A nanobody against a lysozyme 1-like protein

An aspartate on a helix near the target's amino terminus was the most distinctive residue of this site, touched by four residues of the starting nanobody. A second aspartate lay one turn along, beside a cluster of cysteines. The target was a lysozyme 1-like protein from Deuterostomia. All structures and outcomes described here came from computational prediction and assessment of the interface, not from measurement.

Target sequence: MMKTTVWFVAVLFACVLHESSSTAYEDCVDCICQVESNCRVPRPLCHRDGGSDSCGPYQIKYAYWLDARLRGGNLRGDWRTCARSPRCSRRAVRGYMDRYATRRRLGRQPTCEDWARIHNGGPNGYRRASTLAYWRRVQNCL

Starting nanobody: QVQLVESGGGLVQPGRSLRLSCAASGYTVSSYSMAWYRQAPGKQRELVASILRAGNTKYADSVKGRFTISRDNGKNTVYLQMNSLKPEDTAVYYCNVRFFDYWGQGTQVTVSS

Residues are numbered sequentially along each chain, without an antibody scheme. The aspartate was the target's Asp27, contacted by the binder's Ser33 in CDR1 and Leu52, Arg53 and Ala54 in CDR2. Arg53 also formed a salt bridge with the target's Asp30. The binder's Lys58, in CDR2, and Arg98, in CDR3, hydrogen-bonded to the target backbone at Asn140 and Cys141, respectively. Each variant was made from, and compared with, the best design so far, called the reference.

The first variant changed the binder's phenylalanine 99 to leucine and ranked far worse. In CDR3, the ring had rested against the target's Asp30, Gln34, Cys39 and Cys141. With leucine, no reliable complex was predicted, suggesting that this arrangement needed the broader aromatic surface.

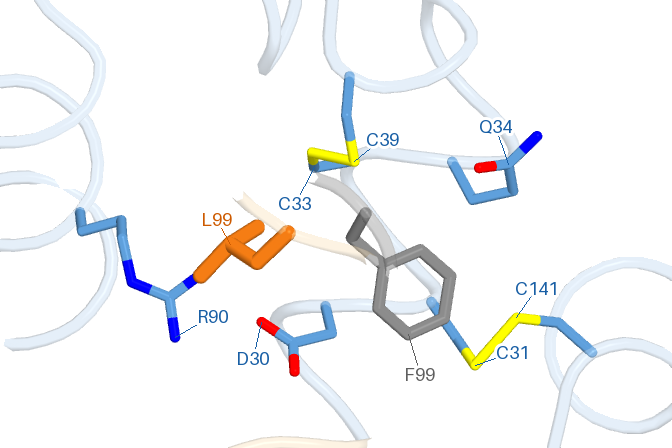
Phenylalanine 99 to leucine near the target's Asp30, Gln34, Cys39 and Cys141, with the old side chain gray, the new one orange and target residues blue. Throughout, dashed lines are the polar contacts of just the one model drawn; some don't hold up in repeat predictions, and the text doesn't count them.

Changing phenylalanine 99 to arginine made the modelled interaction far weaker. The binder had no dependable placement. Although arginine might have paired with the target's Asp30, a flexible, charged side chain was probably a poor substitute for a ring lying against cysteines.

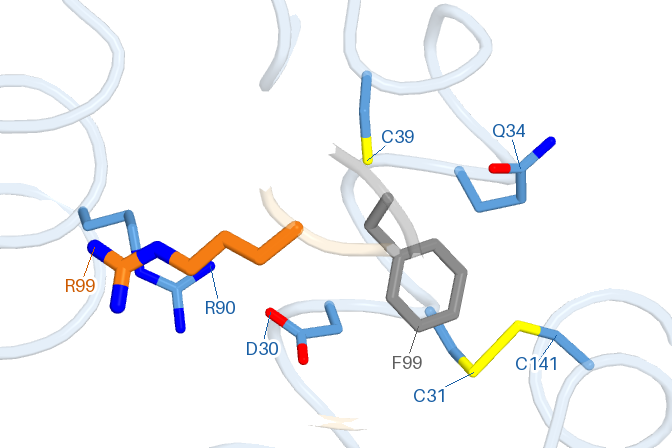
Phenylalanine 99 to arginine, with the target's Asp30, Gln34, Cys39 and Cys141.

In CDR2, leucine 52 to lysine gave a much poorer predicted binder. Leucine had packed against the target's Asp27 and Leu142, whereas lysine left the docking uncertain. The nonpolar contact apparently mattered more than a possible charge pair with the aspartate.

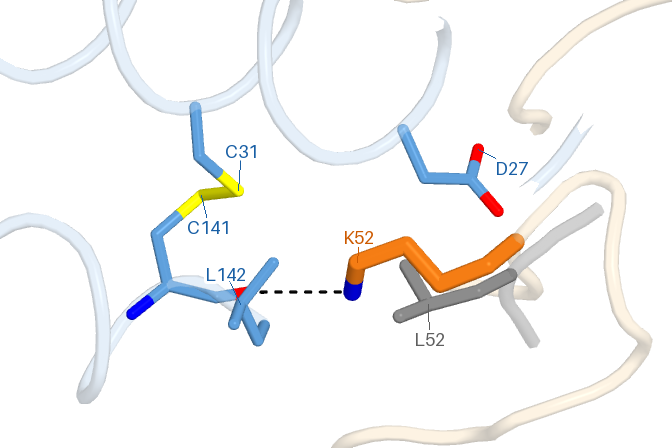
Leucine 52 to lysine, with the target's Asp27, Cys31, Cys141 and Leu142.

Changing phenylalanine 100 to glycine, in CDR3, was expected to help. The ring had made no consistent contact, and glycine only grazed the target's Arg40, but the binder's neighbouring Phe99 gained a backbone hydrogen bond to that arginine. Glycine's flexibility may have let the loop settle closer. This variant became the reference.

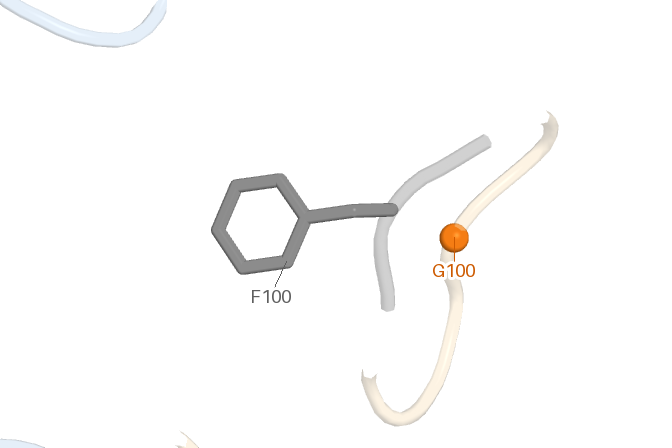
Phenylalanine 100 to glycine, with no target residue near enough to be drawn.

Phenylalanine 99 to leucine, tried with Gly100 in place, ranked far worse. The ring had held its original packing along with the new backbone bond to the target's Arg40, and without it the complex could not be placed with confidence. The altered loop apparently still depended on it.

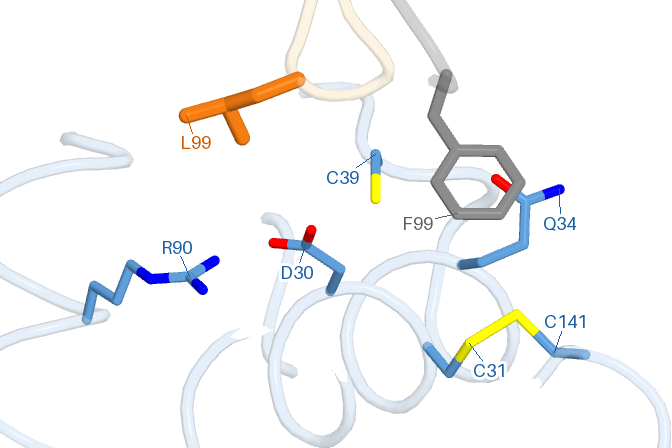
Phenylalanine 99 to leucine in the Gly100 design, with the target's Asp30, Gln34, Cys39 and Cys141.

The next variant combined leucine 52 to phenylalanine with arginine 98 to phenylalanine, and the modelled interaction grew stronger. The binder's Phe52 kept the contacts with the target's Asp27 and Leu142 and added Cys31 and Cys141. Phe98 gave up arginine's hold on Cys141 and lay against the target's Asp30, Gln34 and Cys39, ground previously covered by Phe99.

The binder shifted as well. Its Ser33 now hydrogen-bonded to both target aspartates. Its Phe99 left the target's Gln34, Cys141 and Arg40 and occupied a largely nonpolar patch of Cys33, Cys39, Pro57, Tyr58 and Pro86. Wider hydrophobic packing plausibly explained the gain, though this variant alone could not divide the credit. Both changes were carried forward.

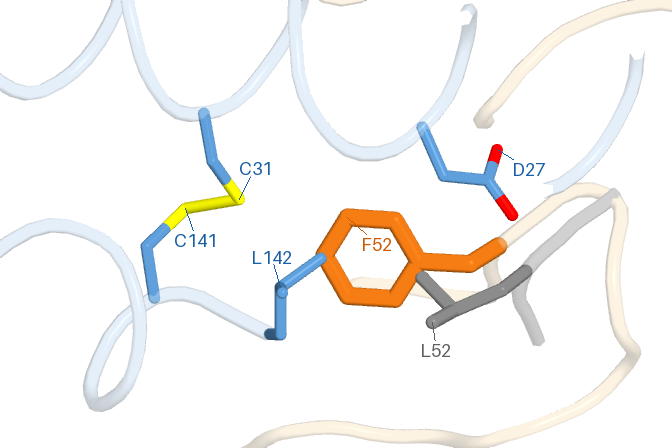
Leucine 52 to phenylalanine, with the target's Asp27, Cys31, Cys141 and Leu142.

Phenylalanine 52 to tryptophan, together with arginine 53 to lysine, was expected to hurt badly. No convincing complex emerged. The binder's Arg53 had bridged to the target's Asp27 and Asp30 and hydrogen-bonded to the backbone of Glu26, a network that lysine's single amino group would struggle to reproduce. Tryptophan may also have been too bulky beside the cysteines, and either change could have been responsible.

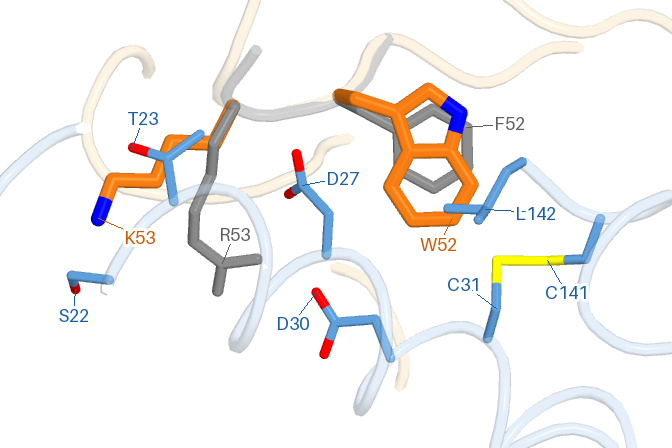
Phenylalanine 52 to tryptophan and arginine 53 to lysine, with the target's Asp27, Asp30, Cys31, Cys141 and Leu142.

With serine 33 changed to lysine, the design ranked far worse. The small CDR1 hydroxyl had bonded to the target's Asp27 and Asp30, and its replacement left no trustworthy pose. Lysine had the complementary charge, but probably too little room.

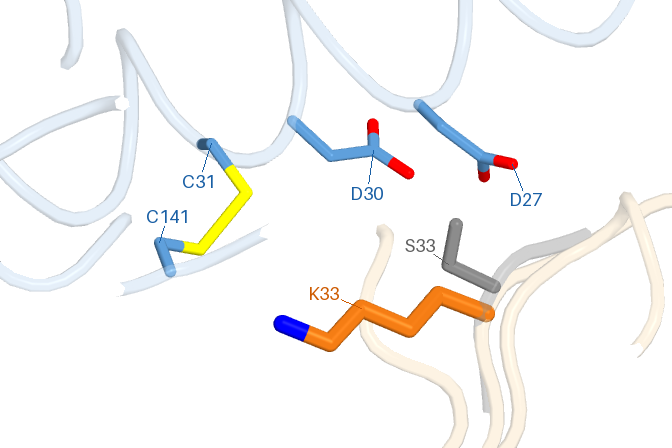
Serine 33 to lysine, with the target's Asp27, Asp30, Cys31 and Cys141.

Phenylalanine 98 to tyrosine produced a poorer predicted binder. The ring stayed against the target's Asp30 and Cys39 but lost Gln34. The added hydroxyl gained no hydrogen bond and may have nudged the ring out of position.

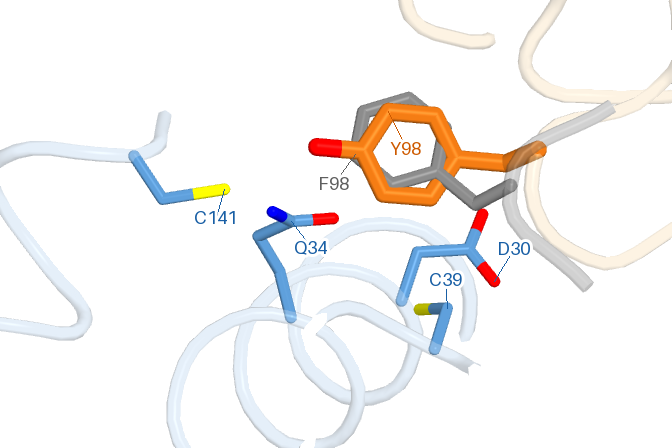
Phenylalanine 98 to tyrosine, with the target's Asp30, Gln34, Cys39 and Cys141.

When arginine 53 to tyrosine was paired with alanine 54 to proline, the modelled interaction weakened sharply. The prediction settled on no clear arrangement. Tyrosine could not form arginine's salt bridges, and proline lacks the amide hydrogen that Ala54 probably used in its backbone bond to the target's Asp27. The two effects could not be separated.

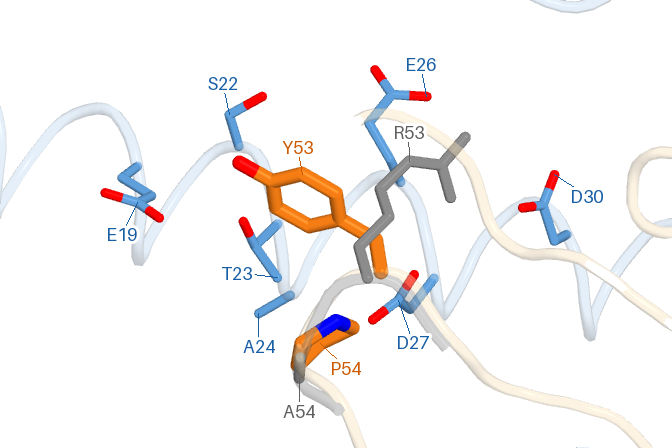
Arginine 53 to tyrosine and alanine 54 to proline, with the target's Thr23, Glu26, Asp27 and Asp30.

Returning phenylalanine 98 to arginine left the ranking about the same. Arginine traded the ring's packing for a hydrogen bond to the backbone of the target's Cys141, and the binder shifted. Its Arg53, Lys58 and Phe99 gained contacts with the target's Thr23, Cys141 and Asp30, respectively, while its Ser33 lost Asp30 and its Phe52 lost both cysteines. Gains and losses seemed to balance, which suggested that Phe52 had supplied much of the earlier improvement. The reference kept Phe98.

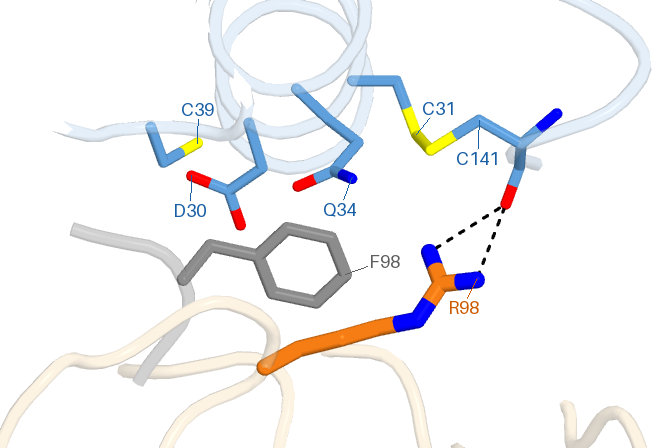
Phenylalanine 98 to arginine, with the target's Asp30, Gln34, Cys39 and Cys141.

Phenylalanine 99 to arginine, made in the shifted arrangement of the reference, ranked far worse. The side chain abandoned the nonpolar patch and lay against the target's Arg90, bringing two positive charges together. Lost packing and repulsion probably outweighed a new contact between the binder's Ser33 and the target's Asp30.

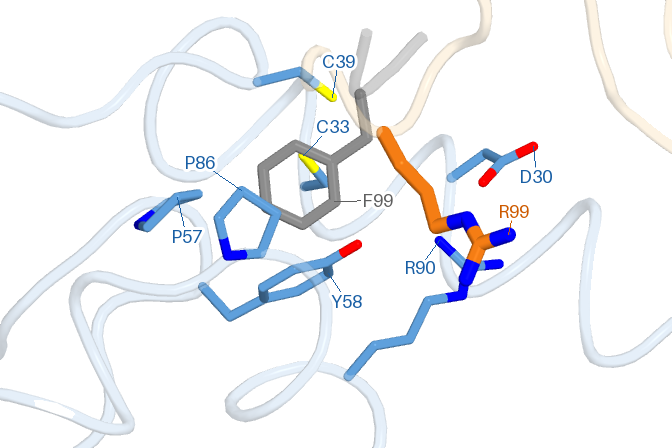
Phenylalanine 99 to arginine, with the target's Cys33, Cys39, Pro57, Tyr58, Pro86 and Arg90.

Phenylalanine 99 to leucine, on this same reference, gave a better predicted binder. Leucine kept the contacts with the target's Cys33, Cys39, Pro57, Tyr58 and Pro86 and added Arg40. A change that had twice been damaging now met different surroundings: Phe98 covered part of the old site, and the new patch apparently suited a compact, branched side chain. Leu99 joined the reference.

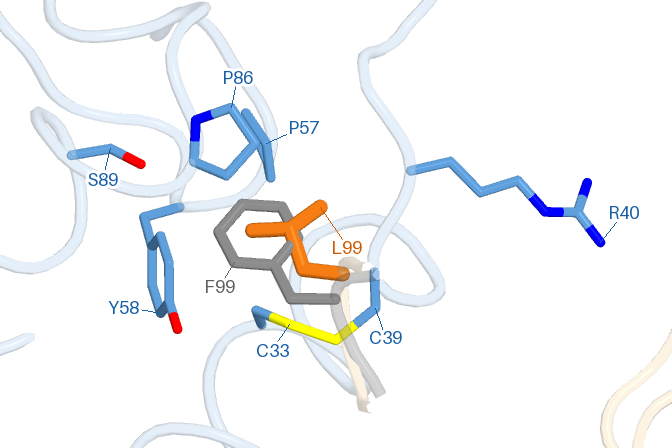
Phenylalanine 99 to leucine, with the target's Cys33, Cys39, Arg40, Pro57, Tyr58 and Pro86.

Serine 33 to tyrosine, combined with phenylalanine 98 to methionine, was expected to hurt severely. The binder's position became uncertain. Tyrosine may have crowded the target's two aspartates, or methionine may have covered Asp30 and Cys39 less well than the ring; neither change was tested alone.

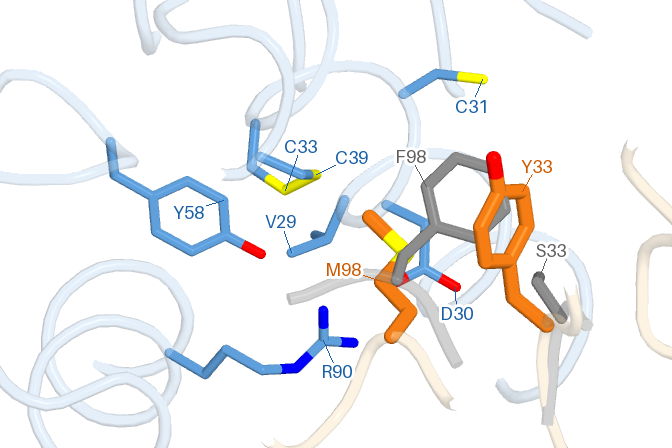
Serine 33 to tyrosine and phenylalanine 98 to methionine, with the target's Asp30, Cys31, Cys33 and Cys39.

Changing serine 33 to asparagine and leucine 99 to phenylalanine made the modelled interaction far weaker. No credible complex remained. Phe99 had docked well in the previous reference, which differed from this variant only in having Ser33, so asparagine was the likelier cause. Even a modestly larger polar group seemed unable to replace the hydroxyl bonded to the target's Asp27 and Asp30.

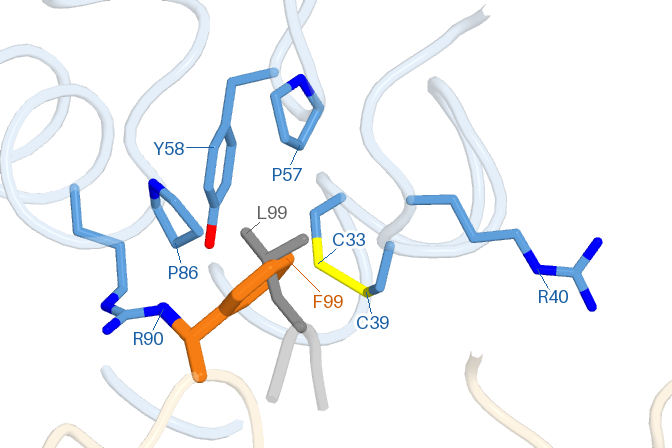
Leucine 99 to phenylalanine, with the target's Cys33, Cys39, Pro57, Tyr58 and Pro86.

The best design overall carried Phe52, Phe98, Leu99 and Gly100. It ranked far better than the start, with a confidently predicted interface. Its framework also took part, with Gln44 and Arg45 hydrogen-bonding to the target's Arg40, and Leu47 resting on the target's Gln34.

Final nanobody: QVQLVESGGGLVQPGRSLRLSCAASGYTVSSYSMAWYRQAPGKQRELVASIFRAGNTKYADSVKGRFTISRDNGKNTVYLQMNSLKPEDTAVYYCNVFLGDYWGQGTQVTVSS

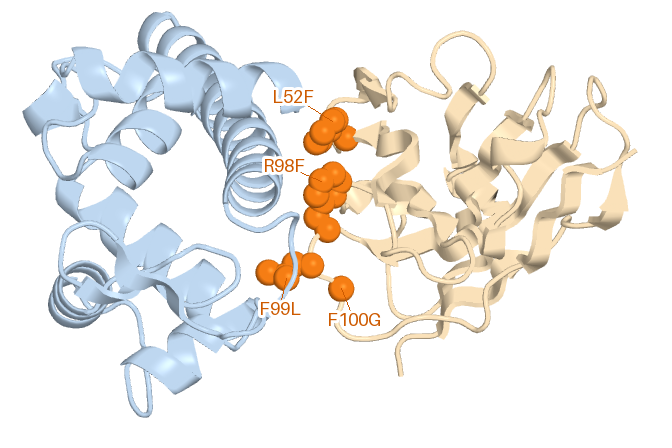
The final complex, with the target pale blue, the binder pale orange and side chains that differ from the start as orange spheres.

For this target, the predictions favored a precise polar grip on Asp27 and Asp30, supplied by the binder's small Ser33, its Arg53 and the backbone of its Ala54. Beside that grip they favored hydrophobic packing: phenylalanine at binder position 52 against the target's Cys31, Cys141 and Leu142, and a nonpolar residue at 99, with leucine preferred only once it faced the patch around the target's Pro57, Tyr58 and Pro86. Binder position 98 accepted phenylalanine or arginine more readily than tyrosine, and glycine was preferred to phenylalanine at 100. The predictions argued against larger residues at 33 and positive charge at 52 or 99, despite the nearby aspartates. They also counselled caution in replacing Arg53, although it was only ever changed together with a neighbour.